Designing a minibinder against MICAL1

The site on this target, the F-actin-monooxygenase MICAL1 from Elasmobranchii (possibly a single domain of it), is a helical surface where nonpolar side chains lie among many acidic and basic ones. A binder has to cover the nonpolar parts without stranding the charges around them. The starting design is an 87-residue minibinder with three helices.

Target: MMQSWFTLVQDKNKLLNEESELMISARELELQDQKSRLEQELRRYMDMDASLKTKEDKLEEERIFQEMIEVVKMRDRLVTVLEQQRLQEMEQHAVLVPGAAAKDLSTSASITWT

Starting design: PPEEDLSFLELAKSKLRAILSSGSGENRLENAARFPREYDEADEEALRKTRRLIALQEAGASPEEIERAKAEAYEAYRQLFRVVEDA

A model of the two together, with the target as the first chain:
């Protein structure tokens, strides 16, 4: 009875962690898609004849470039968040796993994710 | 509650499916298949210059340093777009 409940709690926690990682990964992909769209727009302005660029065109080109910078910053923040979540996950497994022998640091080499 | 957990996962899968169905992911794959090394190198250079600009901005660097880093990042994107065009 107690072992069955403990296993159920571990399974739920694993599922919640997988869902969180998936949501963060989905957001990262959204940001890469946004960056690609901004790159296409920036390219169109860079290809434009300079004599045909209005003042508004130059301001929009600068705005697009600034938005691309923000996307890079946000993506790098998400990568940091995902890494911190993985480290917290390993710490929680070490606490929840019965017996110290189940803590194998070489198995934790999955930290490299290669 | 387990039902909420499954609904959350289905939402995440739906977002991934929508992103993969966009045209932007296919454009990146086409570029990589055509000129994988040159594209990757130019993309990495543009990203490196952008990250340097971000680091200088966050450190409160002088306006002159920030403008130089911005010009370098802008030029790196220009070179990236040339690699795509020369294909």
């Amino acid at each position: 009875m107690m072992q069955s409940w403990f296993t159920l709690v571990q399974d739920k926690n694993k599922l919640l962690n997988e869902e969180s990682e998936l949501m963060i990964s989905a957001r990262e992909l959204e940001l890469q898609d946004q960056k690609s769209r901004l790159e296409q727009e920036l390219r169109r302005y860079m290809d434009m004849d300079a004599s045909l660029k209005t003042k508004e065109d130059k301001l929009e080109e600068e705005r697009i470039f600034q938005e691309m910078i923000e996307v890079v910053k946000m993506r790098d923040r998400l990568v940091t968040v995902l890494e911190q979540q993985r480290l917290q996950e390993m710490e929680q497994h070490a606490v929840l796993v019965p017996g110290a022998a189940a803590k194998d640091l070489s198995t934790s080499a999955s930290i490299t994710w290669t | 509650p387990p039902e909420e957990d499954l609904s959350f996962l289905e939402l995440a899968k739906s977002k991934l499916r929508a992103i993969l169905s966009s045209g932007s992911g296919e454009n990146r794959l086409e570029n990589a298949a055509r000129f994988p090394r040159e594209y990757d190198e130019a993309d990495e250079e543009a990203l490196r210059k952008t990250r340097r600009l971000i680091a200088l901005q966050e450190a409160g660097a002088s306006p002159e340093e920030i403008e130089r880093a911005k010009a370098e990042a802008y030029e790196a994107y220009r070179q990236l777009f040339r690699v795509v065009e020369d294909a």

All structures and effects on binding here are computational judgments of a modelled interface, not measurements. Every change is made in the binder, on the best design so far, and is compared with that design.

Step 1. F81W enlarges a helix 3 ring that rests on the target's E39, L42, R43 and M46. Predicted binding is reduced. Tryptophan keeps the other neighbours but loses L42, and the salt bridge from binder D43 to target K35 disappears. The larger ring probably cannot settle as closely into this patch.

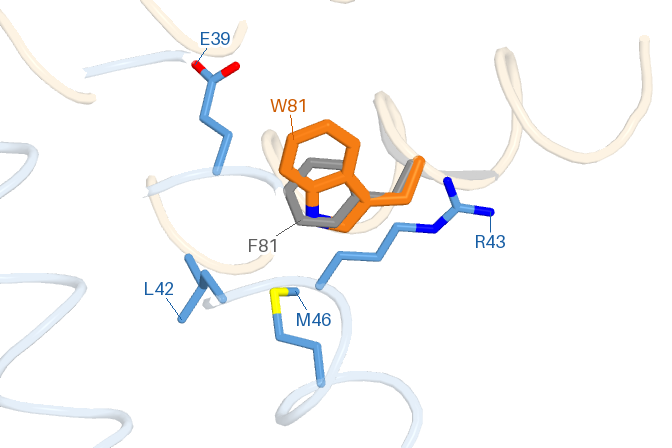
F81W beside target E39, L42, R43 and M46, with the old side chain gray, the new one orange and target residues blue. Only one of the repeated predictions is pictured each time, with dashes for its possible hydrogen bonds; the text counts only contacts that most of the models share.

Step 2. D43P+E58R alters helix 2, where D43 pairs with target K35 near the like-charged E39, and E58 grazes target K73. Predicted binding is sharply reduced, and no reliable pose emerges. Proline may disrupt the helix and arginine may repel K73, but their effects cannot be separated.

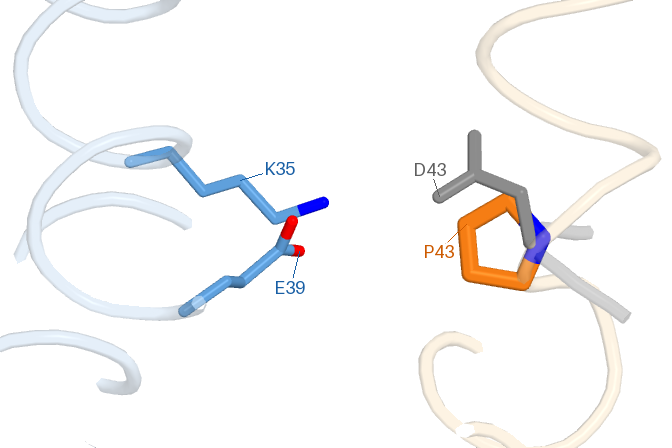
D43P with target K35 and E39.

Step 3. P1N+L9Y replaces a terminal proline with no lasting target contact and a helix 1 leucine that brushes target E19 and L22. Predicted binding is essentially unchanged, and neither change is kept. N1 stays free and Y9 only skims L22, so both seem peripheral in this pose.

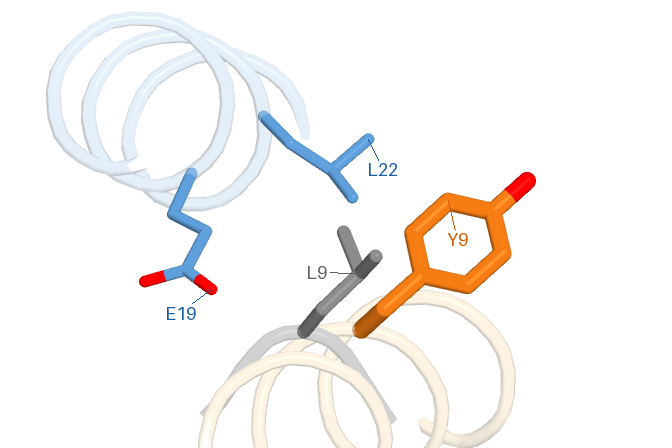
L9Y with target E19 and L22.

Step 4. K70R exchanges a helix 3 lysine that forms a salt bridge with target E62 and lies against F65. Predicted binding is improved, making this the best design so far. Arginine retains both interactions and adds a hydrogen bond to target Q66, plausibly because its broad guanidinium group can reach more partners. Binder Y77 also gains a hydrogen bond to target K35, while binder D43 loses its bridge there.

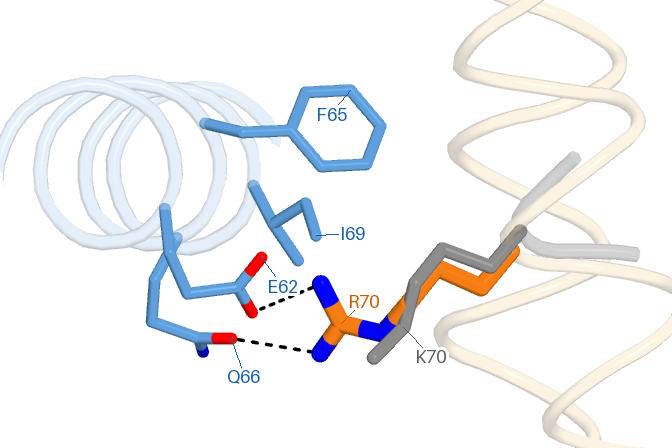
K70R with target E62, F65, Q66 and I69.

Step 5. F81Y adds a hydroxyl to the ring covering target E39, L42, R43 and M46. The result is reduced predicted binding. Tyrosine packs against R43 alone. As with tryptophan, L42 is lost, which suggests a spot with little room for extra bulk or a polar group.

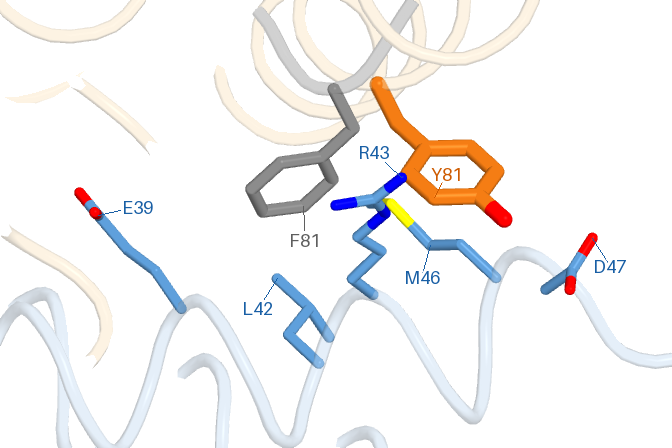
F81Y with target E39, L42, R43, M46 and D47.

Step 6. S24K+F81W combines a change to a loop serine touching target D33 with tryptophan in place of the phenylalanine on target E39, L42, R43 and M46. Predicted binding is greatly reduced. K24 still touches D33 but brings positive charge near target R37, and W81 contacts only R43 and D47. Both may contribute, though only F81W has been tried alone.

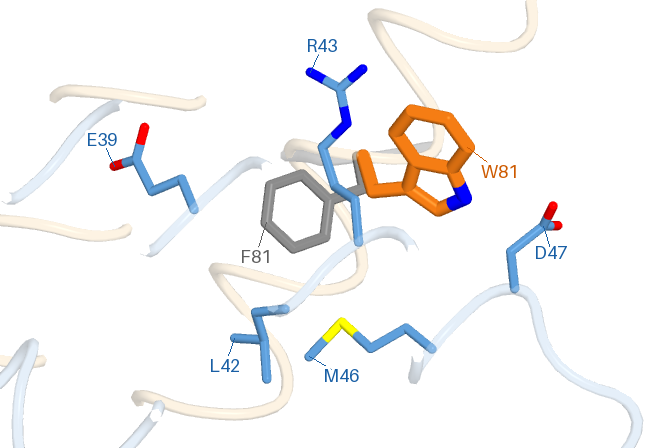
F81W with target E39, L42, R43, M46 and D47.

Step 7. I54F puts an aromatic ring where a helix 2 isoleucine meets target I69, V72 and K73. Here predicted binding is reduced. Phenylalanine touches the same residues, but neighbouring binder L53 comes off I69 and binder Y77 loses its bond to target K35. The ring may prop the helices apart.

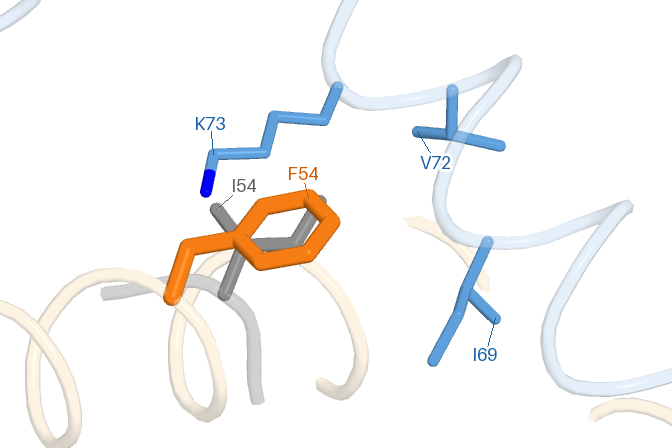
I54F with target I69, V72 and K73.

Step 8. F8E+L53H makes two nonpolar residues polar: F8, which lies on target E19, and L53, which lies on target I69. Predicted binding is about the same, so the pair is not carried forward. E8 has no persistent partner, while H53 still covers I69. In this pose, neither position appears to need a strongly hydrophobic side chain.

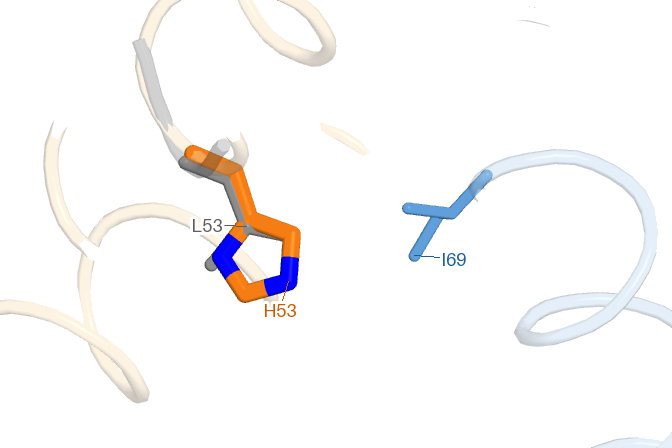
L53H with target I69.

Step 9. I54Q+Y74R replaces the isoleucine on target I69, V72 and K73, along with a helix 3 tyrosine that packs against target M46, E61 and F65 and hydrogen bonds to E61. Predicted binding is heavily reduced. The complex has no dependable pose from which to read contacts. Losing nonpolar cover on two helices at once is a likely cause, with each change's share unknown.

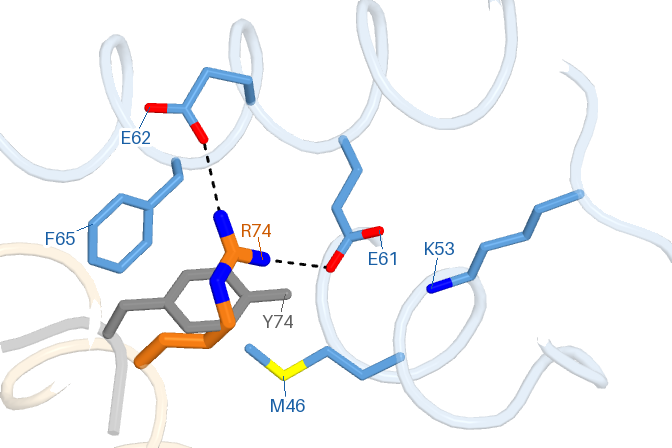
Y74R with target M46, K53, E61, E62 and F65.

Step 10. R28E reverses the charge of a helix 2 residue that only just reaches target S36. This leaves predicted binding effectively unchanged, and R28 stays. Glutamate finds no regular partner. The bridge from binder D43 to target K35 returns without evident benefit, as some contacts near the binder's N-terminus fade.

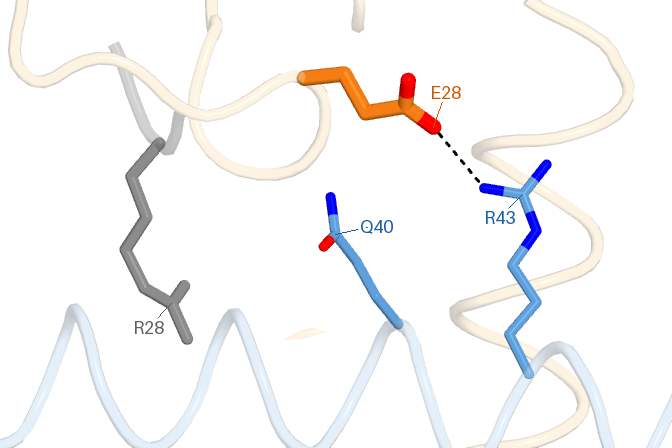
R28E with target Q40 and R43, the old binder laid onto the new pose.

Step 11. D5M+Y77N changes a loop aspartate touching target L15 and a helix 3 tyrosine that hydrogen bonds to target K35 and packs on E39, F65 and M68. Predicted binding is much reduced. M5 keeps the L15 contact, whereas N77 makes only glancing contact with target E39, M46, F65 and M68. Asparagine may be too short to replace the ring's interactions, although it is not tested alone.

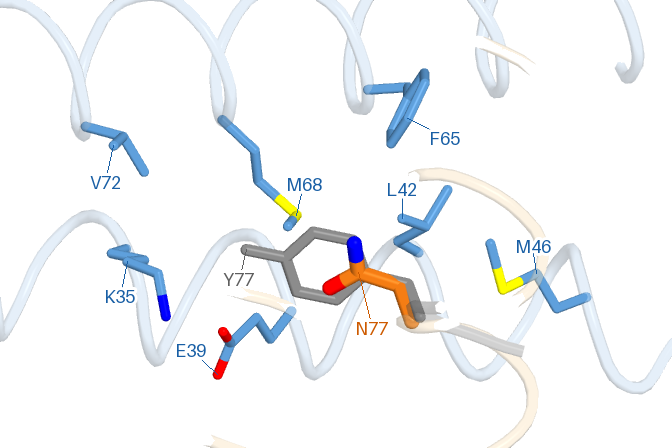
Y77N with target K35, E39, L42, M46, F65, M68 and V72.

Step 12. P36M+Y77Q replaces a helix 2 proline that has no stable target contact, together with the tyrosine on target K35, E39, F65 and M68. Predicted binding is improved, and the pair joins R70 in the best design so far. M36 packs on W113 in the target's C-terminal tail. Q77, longer than asparagine, hydrogen bonds to target E39 and retains M68. The pose also shifts: the binder's N-terminal region leaves target L15, E19 and L22, while its E4, L6 and S7 hydrogen bond to target R44, Q40 and S36 respectively. The gain may come from this whole rearrangement and cannot be assigned to either change.

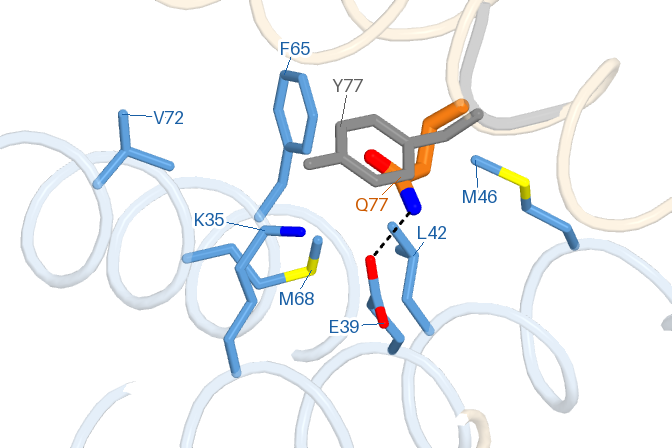
Y77Q with target K35, E39, L42, M46, F65, M68 and V72.

Step 13. S7T+R70K changes the loop serine that hydrogen bonds to target S36 and lies against S36 and R37, plus the arginine now touching target F65 and bonding to Q66. Predicted binding is little changed, and the pair is set aside. T7 preserves serine's contacts. K70 stays on F65 and trades Q66 for a salt bridge with target E62, apparently an even exchange.

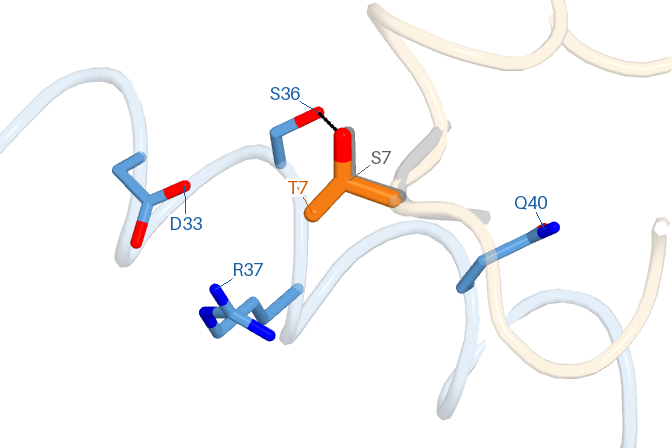
S7T with target D33, S36, R37 and Q40.

Step 14. S7T+G23P pairs the same change beside target S36 and R37 with proline at a loop glycine that has no consistent target contact. Predicted binding is again about level, so neither is adopted. T7 keeps the hydrogen bond and P23 remains unengaged. Binder L9 slips off target I111 at no apparent cost.

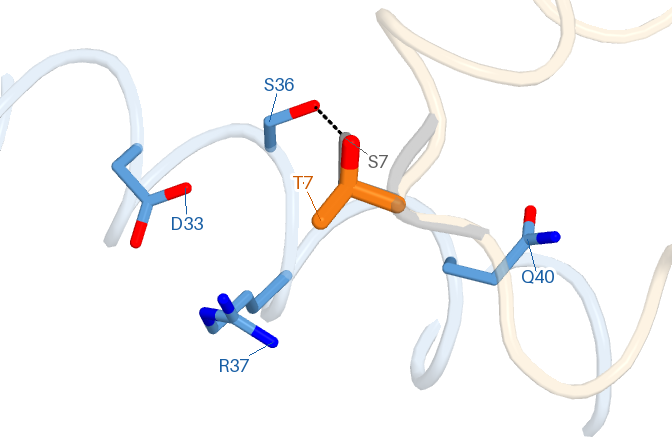
S7T with target D33, S36, R37 and Q40.

Step 15. R70K alone replaces the arginine on target F65 and Q66. Predicted binding is essentially unchanged, and arginine is retained. Lysine again packs on F65 and pairs with E62. Arginine's advantage in step 4 therefore seems to depend on the surrounding design and pose.

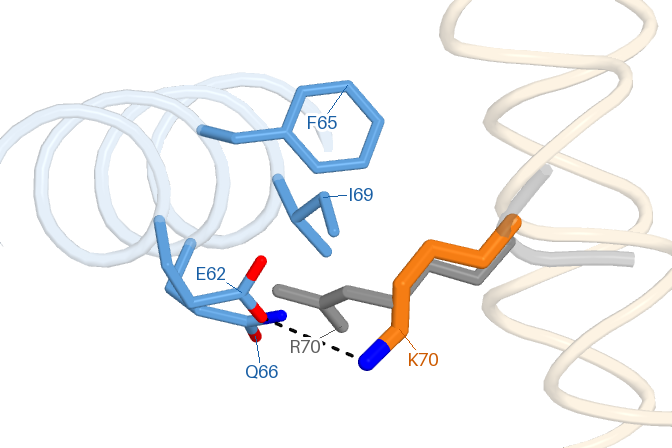
R70K with target E62, F65, Q66 and I69.

Step 16. S7T alone adds a methyl group to the serine against target S36 and R37. There is no clear change in predicted binding, so serine remains. Threonine offers the same hydroxyl and makes the same contacts. The bridge from binder D43 to target K35 drops out, another sign that it matters little.

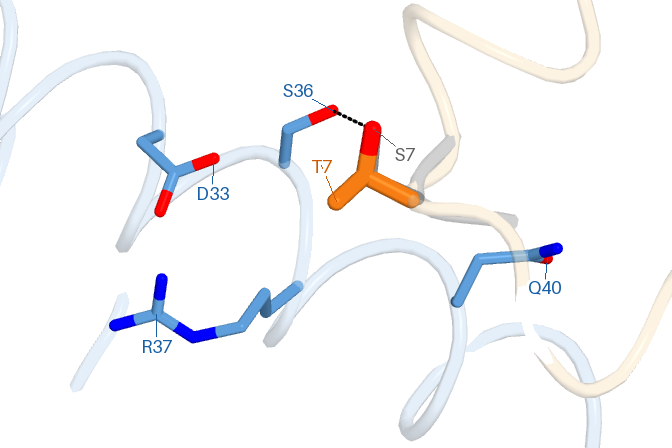
S7T with target D33, S36, R37 and Q40.

Step 17. Y39E+R70M replaces a helix 2 tyrosine packed on target I111 and W113, and the arginine on target F65 and Q66. Predicted binding is strongly reduced. E39 of the binder loses touch with the tail, M70 keeps F65 but has no polar partner, and the binder's N-terminal hydrogen bonds rearrange. Uncovering the tail and removing the positive charge could each be responsible.

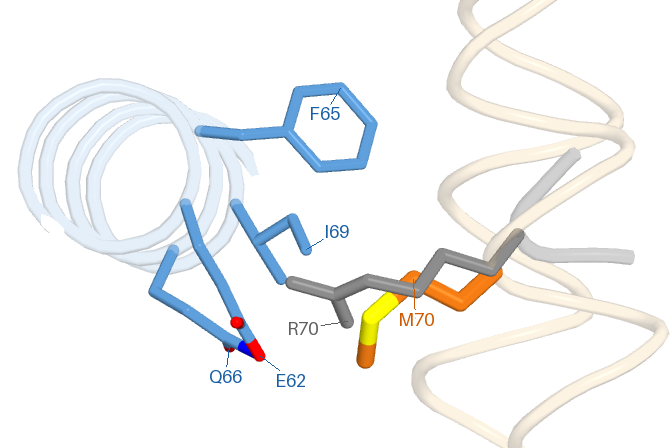
R70M with target E62, F65, Q66 and I69.

The best design overall comes from step 12. It carries P36M+K70R+Y77Q, with a confidently modelled interface and improved predicted binding over the start.

Final design: PPEEDLSFLELAKSKLRAILSSGSGENRLENAARFMREYDEADEEALRKTRRLIALQEAGASPEEIERARAEAYEAQRQLFRVVEDA

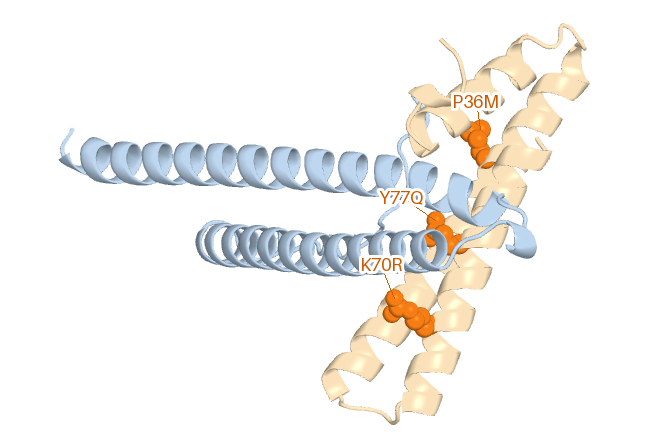
The whole final complex, with the target pale blue, the binder pale orange and side chains that differ from the start as orange spheres.

The predictions favor closely fitted nonpolar side chains along the target's helices. Binder F81 suits the patch around target L42 and M46 better than tryptophan or tyrosine, and I54 suits target I69 and V72 better than phenylalanine. Binder Y74 covers target M46 and F65 while bonding to E61, though its importance is tested only in a pair.

Beside that core, they favor a long basic residue at binder position 70, lying across target F65 and reaching E62 or Q66; arginine and lysine serve equally in the final pose. Glutamine at 77, bonding to target E39, is favored together with methionine at 36. That methionine joins binder A12, L16, F35 and Y39 around target W113, while serine or threonine at binder position 7 supplies a hydroxyl to target S36.

The clearest things to avoid are larger rings at binder positions 54 and 81. Paired changes also suggest caution with proline at 43, arginine at 58, lysine at 24, asparagine at 77, glutamine at 54, charged residues at 39 or 74, and loss of the positive charge at 70.